The target is a thiamine phosphate synthase/TenI domain-containing protein from an Alphaproteobacteria bacterium.

Target sequence: MKQGLYLICGAETPDPITSFAKEKAGRPDALLCDPAGMTDAELRKFAAAVQAENVAFIVKNDVETALRIGADGVQIDYRPDIKKIRSKIGDIALGVLCATRDEAMRAGEAGADYIGFDGENAKELTEWWAELFNLPCVDFNPSDSSDSADFRVKPLGG

Starting minibinder sequence: DTMFELYKAMRRLYTLAERAIDRGDPGAARAYLEELEERYLPRMSGPAAEEIREEVAELRERIEAL

Computed backbone of the complex, before any changes:
């Protein structure tokens, strides 16, 4: 079974709704949105366009914005207080970006719905995780991503 | 369960079915695909669900060729 497709919408993406419309033929499963530089009204409009295609709309880092705009989840960088964030966000998806094996295991125990790896070690960490754990993983290194990840990433418009 | 967890569960069952085909065990392969189709796939929607159905159909053709 092919890897899922996780689109990445960075803050520099011009006209994200139009860019997403061009990518929907690739049958994406999720989109990670950096909310920087967007108003709540703009984010709600974009999220609605993405969600209408049965694509999960995930907000990067900003937990309060994710809740305010009705996102399907939030992705955070690893931090010791993940359980507090899990409790605050309720049932929406929680992704945690990890740099080490210990961070990934702790994030999973704290209630993450998926683990992400990036950087030079992402492929090794992803392959290790996929061999041992049932929790989904994403390799955020687009140029040398592991086939063992459950999702591959693609920059929106790239 | 989120879409991420559903996707992982289906990928695992698909891989188990592929391994069963590789060892010449069509009964096990069919059982894994049946669980995928009955337990997990109905909870998916849209074009992703259709793509997964197409992949499962291709694997079932390989099973029947054993």
């Amino acid at each position: 079974m092919k890897q899922g497709l996780y689109l990445i919408c960075g803050a520099e993406t011009p006209d994200p709704i139009t860019s997403f419309a061009k990518e929907k033929a690739g049958r994406p499963d999720a989109l990670l949105c950096d909310p920087a530089g967007m108003t709540d009204a703009e984010l709600r409009k974009f999220a609605a366009a993405v969600q209408a295609e049965n694509v999960a709309f995930i907000v990067k880092n900003d937990v309060e914005t994710a809740l305010r705009i009705g996102a399907d989840g939030v992705q955070i960088d690893y931090r010791p207080d993940i359980k507090k964030i899990r409790s605050k966000i309720g049932d929406i998806a929680l992704g945690v970006l990890c740099a080490t094996r210990d961070e990934a295991m702790r994030a999973g125990e704290a209630g993450a719905d998926y683990i992400g790896f990036d950087g030079e070690n992402a492929k090794e960490l992803t392959e290790w995780w996929a061999e041992l754990f049932n929790l989904p993983c994403v390799d955020f290194n687009p140029s040398d991503s592991s086939d063992s990840a459950d999702f591959r990433v693609k920059p929106l418009g790239g | 369960d989120t879409m991420f967890e559903l996707y992982k569960a289906m990928r695992r069952l698909y891989t188990l079915a592929e391994r069963a085909i590789d060892r010449g065990d069509p009964g096990a392969a069919r059982a894994y695909l049946e669980e995928l189709e009955e337990r997990y796939l109905p909870r998916m929607s849209g074009p992703a669900a259709e793509e997964i159905r197409e992949e499962v159909a291709e694997l079932r053709e390989r099973i029947e060729a054993l």

All structures and outcomes here are predicted by computer, and none has been measured experimentally.

## Mutant 1: M3S

Is M3S predicted to outperform the reference (the best design so far, initially the starting binder)?

Result: No, it underperforms by a wide margin. Met3, in the binder's first helix, rests against the target's Asp29 and Phe151. Serine instead hydrogen-bonds to Asp29 and Asn54, and the binder repositions, drawing its Thr2 away from the target's Ala93 and Asp113. The new bonds apparently cannot replace methionine's nonpolar contact.

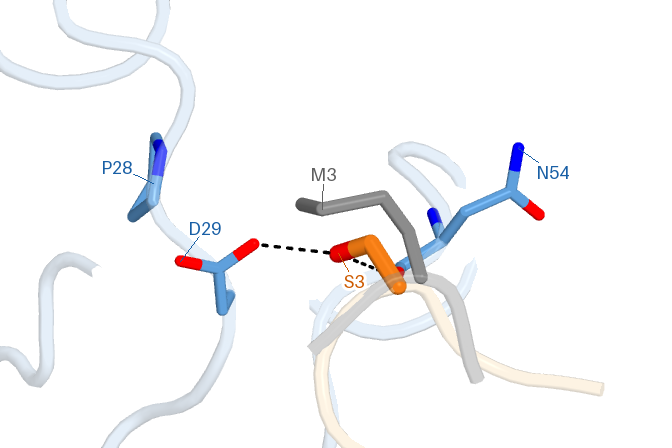
M3S near target Pro28, Asp29 and Asn54, with the old binder overlaid on the new pose, the old side chain gray, the new one orange and target residues blue. The close-ups each come from a single predicted structure, whose polar contacts are dashed; the text goes by what most predictions agree on, which may be fewer bonds.

## Mutant 2: F4I

Does F4I help, hurt or leave predicted binding unchanged?

Result: It hurts badly. The binder's Phe4 sits among the target's Tyr6, Ala30, Ile58, Ala93, Tyr114, Pro136 and Phe151, a largely hydrophobic pocket. With isoleucine, the binder cannot be placed reliably. A shorter, branched side chain probably fails to fill the space that suits a flat ring.

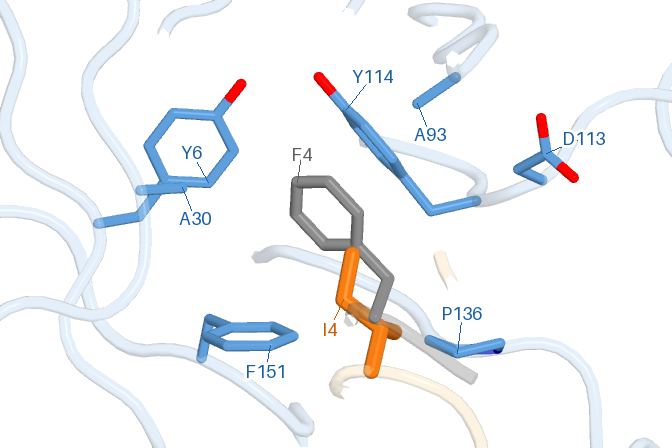
F4I with target residues including Tyr6, Tyr114 and Phe151.

## Mutant 3: A48T

Does A48T sacrifice predicted binding strength?

Result: No, strength is preserved. Ala48, in the binder's third helix, only grazes the target's Asp29, whereas threonine hydrogen-bonds to it. That bond may merely replace one made with water. With no clear gain, the reference keeps alanine.

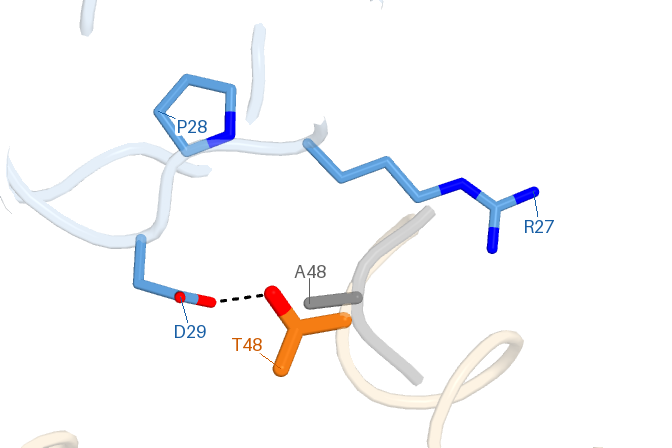
A48T beside target Arg27, Pro28 and Asp29.

## Mutant 4: R11L

Is R11L expected to give the target a stronger partner than the reference?

Result: No, a far weaker one. Arg11, in the binder's first helix, lies against the target's Met1 and Gln3, hydrogen-bonds to the Ala149 backbone and forms a salt bridge with Asp150. Leucine's side chain can supply neither polar interaction, which may explain why no dependable binding arrangement emerges.

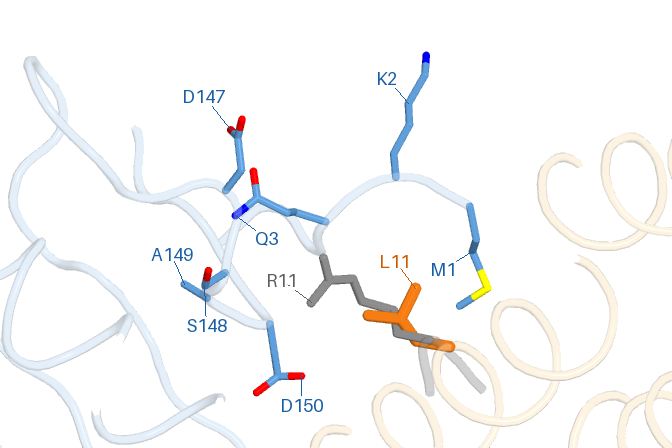
R11L with target residues including Met1, Gln3, Ala149 and Asp150.

## Mutant 5: P47A

Is the binder predicted to bind better or worse with P47A?

Result: Neither; binding looks about equal. Pro47, in the binder's third helix, touches the target's Arg27, and alanine does the same. Proline's rigid ring seems unnecessary for this contact, but the substitution offers no advantage and is not retained.

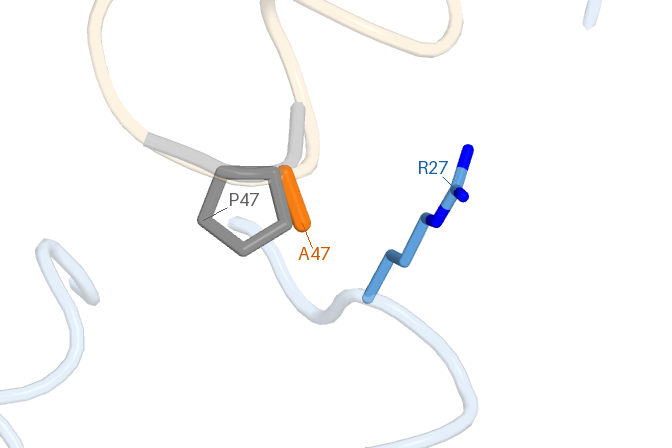
P47A next to target Arg27.

## Mutant 6: F4Y

Does F4Y outperform the reference in predicted binding?

Result: No, it falls far short. Tyrosine preserves the ring that the binder's Phe4 inserts into the target's pocket, adding only a hydroxyl, yet the modelled placement becomes unreliable. The pocket may lack room or a hydrogen-bonding partner for that group. Aromatic character alone does not appear sufficient.

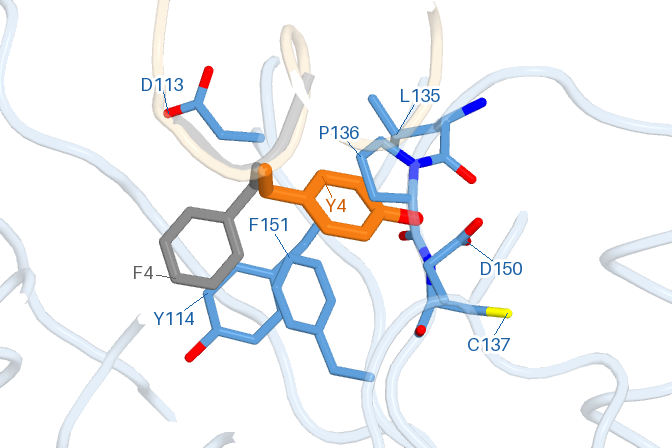
F4Y overlaid on the earlier design's pose, near target Tyr114, Pro136 and Phe151.

## Mutant 7: E5R

How does E5R rate for predicted binding: helpful, harmful or neutral?

Result: Helpful. Glu5, in the binder's first helix, touches the target's Pro136 but brings a negative charge close to Asp113. Arginine forms a salt bridge with Asp113 and a hydrogen bond to the Ala112 backbone. Turning repulsion into attraction likely outweighs the Pro136 contacts lost by binder positions 4 and 5. E5R enters the reference.

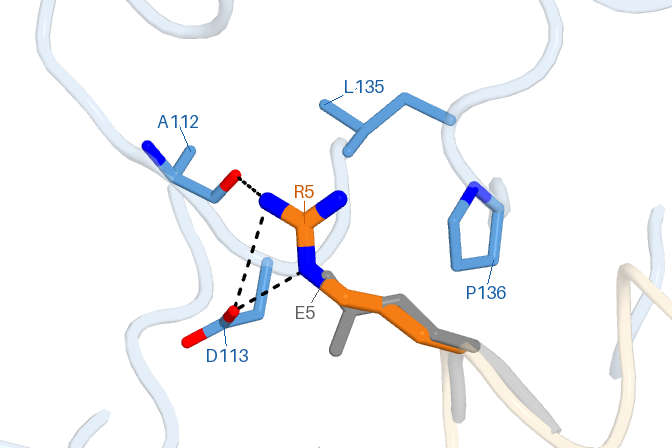
E5R beside target Ala112, Asp113 and Pro136.

## Mutant 8: Y14L

Does Y14L give up any predicted binding strength?

Result: Yes, strength is sacrificed. Tyr14, farther along the binder's first helix, leans on the target's Met1, while leucine makes no lasting contact. The binder's Tyr7 and Met10 also lose touch with Met1, suggesting that the large ring helps hold the target's N-terminus in place. Tyr14 stays.

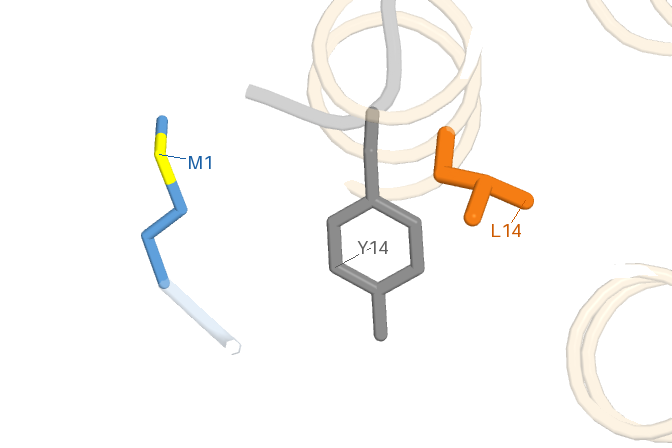
Y14L near target Met1.

## Mutant 9: Y7R

Would Y7R make a stronger partner for the target, according to the predictions?

Result: Yes, a stronger partner. The binder's Tyr7 contacts the target's Met1, Gln3, Gly4 and Phe151 and hydrogen-bonds to the backbone of Lys2 and Gly4. Arginine still reaches Met1, Gly4 and Phe151 and adds a salt bridge with Asp29. Its long stem and charged tip probably suit this mixed surface. Nearby, binder Arg11 gains a hydrogen bond to the target's Asp147 backbone, while binder Arg12 loses one to Asn134. Y7R joins E5R in the reference.

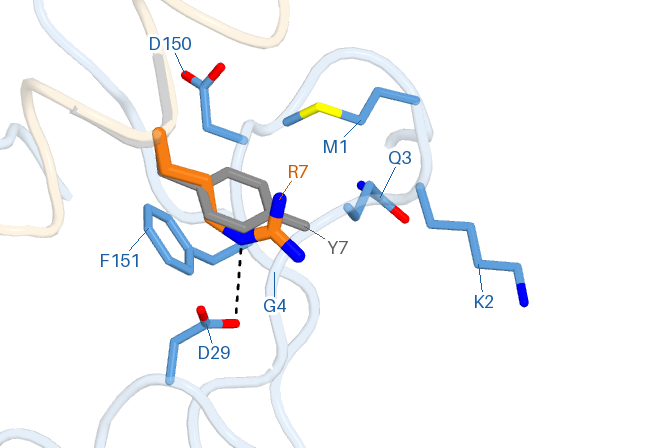
Y7R with target residues including Met1, Gly4, Asp29 and Phe151.

## Mutant 10: M3I

Does M3I leave predicted binding better or worse than the reference?

Result: Neither; the two are comparable. Isoleucine at binder position 3 keeps methionine's contact with the target's Asp29 but not with Phe151, while binder Phe4 regains Pro136. A nonpolar side chain of similar bulk seems adequate, even without reaching Phe151. The reference retains Met3.

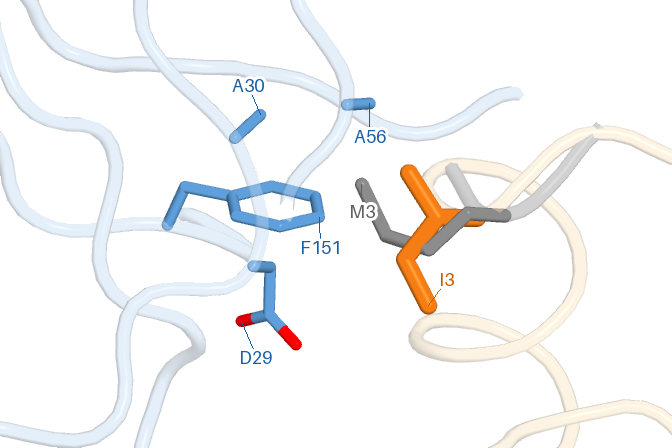
M3I near target Asp29, Ala30, Ala56 and Phe151.

## Mutant 11: F4H

Is the F4H mutant computed to outperform the reference?

Result: No, it underperforms severely. Histidine puts a smaller, polar ring where the binder's Phe4 meets the target's hydrophobic pocket, and no trustworthy complex results. Together with isoleucine and tyrosine, this suggests that the pocket selects for both shape and nonpolar character.

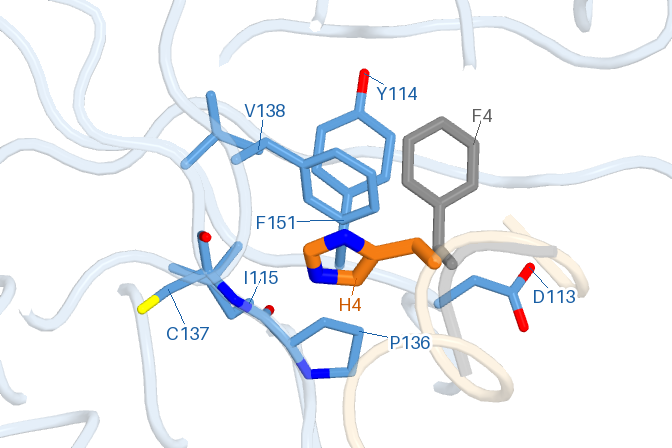
F4H overlaid on the earlier design's pose, near target Tyr114, Pro136 and Phe151.

## Mutant 12: R7E

Is the predicted effect of R7E helpful, harmful or neutral?

Result: Very harmful. Glutamate replaces the binder arginine that pairs with the target's Asp29, and the binder's position becomes uncertain. Since uncharged tyrosine is accommodated here and arginine does better, repulsion from Asp29 is a plausible cause, perhaps compounded by glutamate's shorter reach.

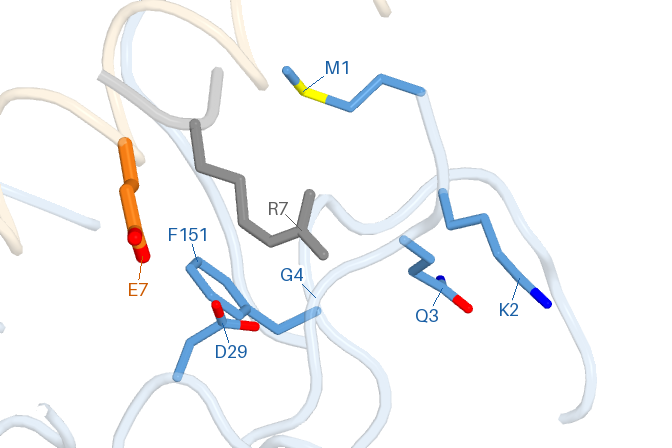
R7E with target residues including Gly4, Asp29 and Phe151.

## Mutant 13: A48S

Is predicted binding strength sacrificed with A48S?

Result: No, it holds about level. The binder's Ala48 skims the target's Arg27, Pro28 and Asp29. Serine hydrogen-bonds to Asp29, while binder Arg7 fits less closely against that residue. As with threonine, an extra hydrogen bond here brings no evident benefit, and alanine remains.

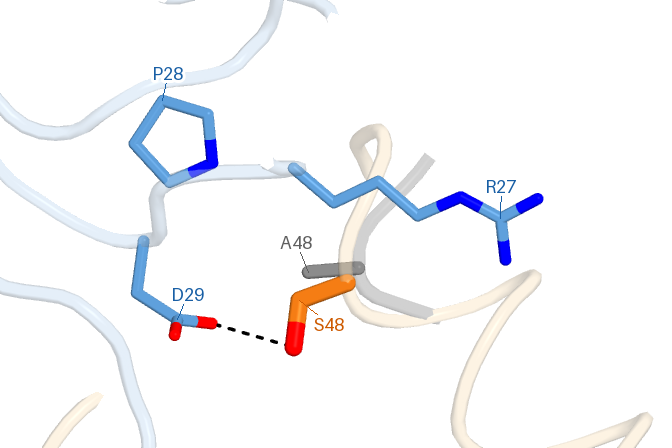
A48S beside target Arg27, Pro28 and Asp29.

## Mutant 14: T2W

Does the target get a stronger predicted partner with T2W?

Result: No, a much weaker one. Thr2, just ahead of the binder's first helix, nestles against the target's Ala93 and Asp113. Tryptophan keeps no consistent contact with the target, and binder Arg7 loses some contact with Asp29. The bulky ring probably cannot fit where threonine does.

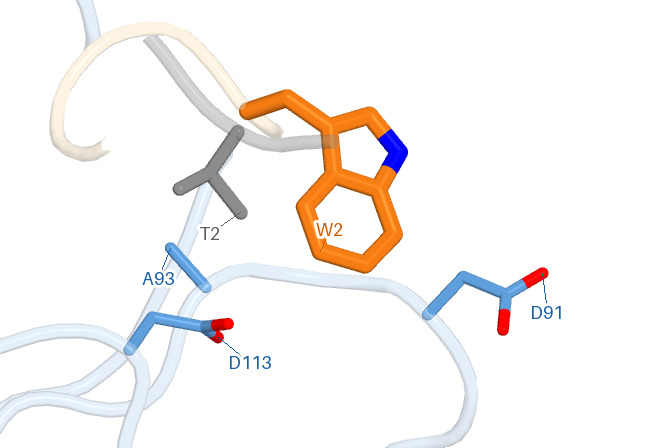
T2W near target Asp91, Ala93 and Asp113.

## Mutant 15: K8M

Is binding expected to be better or worse with K8M?

Result: Far worse. Lys8, in the binder's first helix, lies along the target's Asn134 and Pro136 and forms a salt bridge with Asp150. Methionine instead meets Tyr114, Pro136 and Phe151 as the binder moves. Binder Thr2 and Met3 lose contacts, and binder Arg5 approaches the target's like-charged Arg86. The salt bridge may help keep the helix aligned.

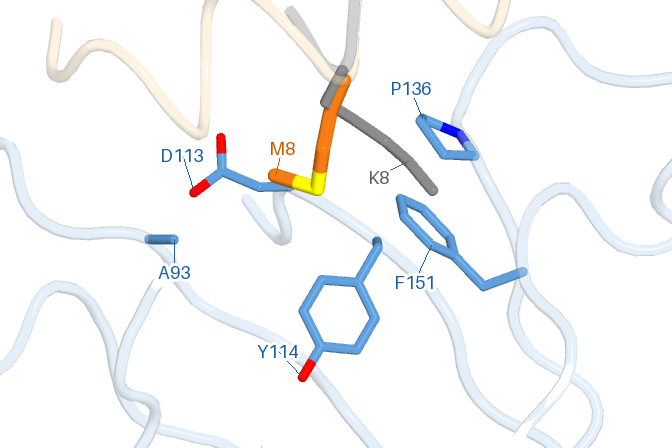
K8M near target Tyr114, Pro136 and Phe151, with the old binder overlaid on the new pose.

## Mutant 16: E55A

Does the E55A mutant outperform the reference at modelled binding?

Result: No, it trails far behind. Glu55, in the binder's third helix, contacts the target's Met1 and Lys2 and hydrogen-bonds to the Lys2 backbone. Alanine merely brushes Met1. Across the interface, binder Phe4 loses the target's Ala30 and Ile58, so this grip on the N-terminus may help seat the whole binder.

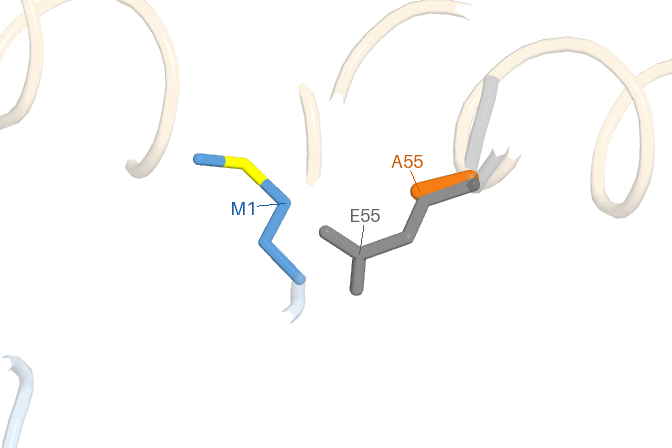
E55A near target Met1, with the old binder overlaid on the new pose.

## Mutant 17: M3F

Should M3F be rated helpful, harmful or neutral for predicted binding?

Result: Harmful. Phenylalanine at binder position 3 retains methionine's contacts with the target's Asp29 and Phe151 and adds Ala30 and Ala56. These contacts do not explain the decline, though a rigid ring may fit less comfortably than methionine or isoleucine. Met3 is kept.

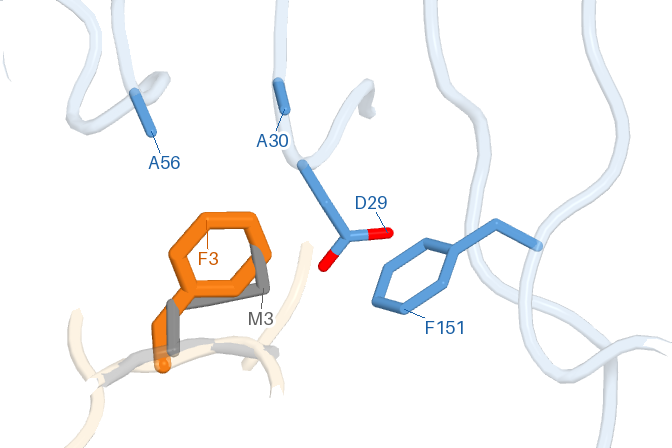
M3F among target Asp29, Ala30, Ala56 and Phe151.

## Mutant 18: M3S

Does M3S sacrifice predicted strength now that the reference carries E5R and Y7R?

Result: Yes, heavily. Where the binder's Met3 rests on the target's Asp29 and Phe151, serine this time only grazes Asp29 and Ala56. Binder Arg11 also loses its hydrogen bond to the target's Asp147. Serine fares poorly in both backgrounds, suggesting that it is too small or too polar here.

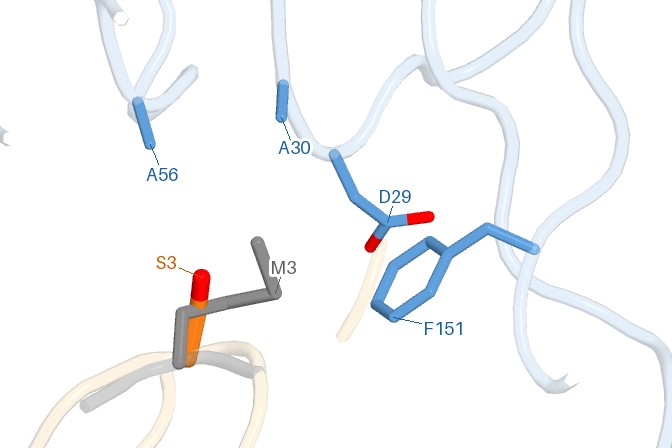
M3S near target Asp29, Ala30, Ala56 and Phe151.

## Mutant 19: P42S

Is P42S predicted to offer the target a stronger partner than the reference does?

Result: Yes, a stronger one. Position 42 lies in the binder's second helix, and neither proline nor serine maintains contact with the target, so contacts leave the gain unexplained. Proline disrupts helical hydrogen bonding, and removing it might let the binder settle more favorably. P42S is carried forward.

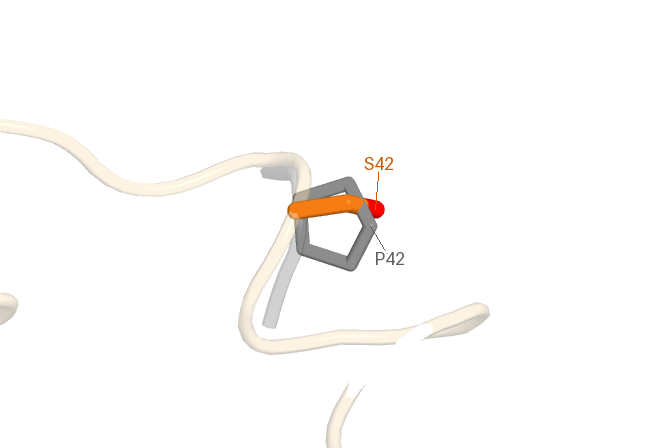
P42S, with no target residue close enough to be drawn.

## What the predictions favor

The best design overall combines E5R, Y7R and P42S and is predicted to bind far better than the starting binder, with a confidently modelled interface.

Final sequence: DTMFRLRKAMRRLYTLAERAIDRGDPGAARAYLEELEERYLSRMSGPAAEEIREEVAELRERIEAL

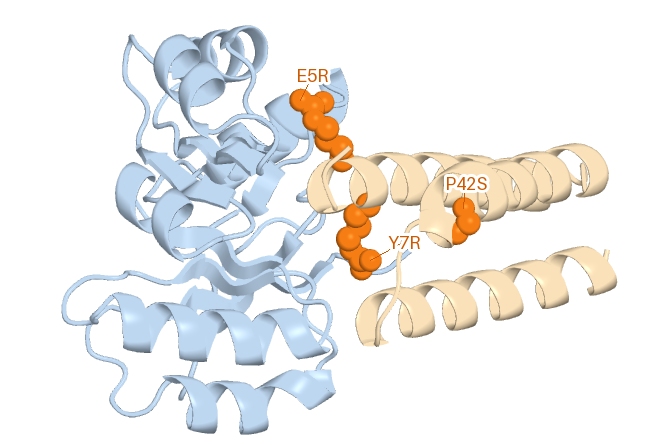
The whole final complex, with the target pale blue, the binder pale orange and side chains that differ from the start as orange spheres.

The predictions favor a first helix anchored by Phe4 in the target's hydrophobic pocket, lined by residues including Tyr6, Ile58, Tyr114 and Phe151. Beside this anchor, binder position 3 suits a medium-sized nonpolar side chain, methionine or isoleucine, and position 2 suits the compact threonine.

Around that core, the target's aspartates favor positive partners: binder Arg5 pairs with Asp113, Arg7 with Asp29, and Lys8 and Arg11 with Asp150. The target's N-terminal Met1 and Lys2 form another point of attachment, where the binder benefits from the large ring of Tyr14 and the backbone hydrogen bond made by Glu55. Binder positions 47 and 48 tolerate the small substitutions tried, and serine is preferred to proline at position 42, away from the target.

The predictions argue against replacing the binder's Phe4, even with similar rings, or putting tryptophan at position 2 or serine or phenylalanine at position 3. They also disfavor acidic side chains at positions 5 and 7, nonpolar replacements for Lys8 and Arg11, and shortening Tyr14 or Glu55.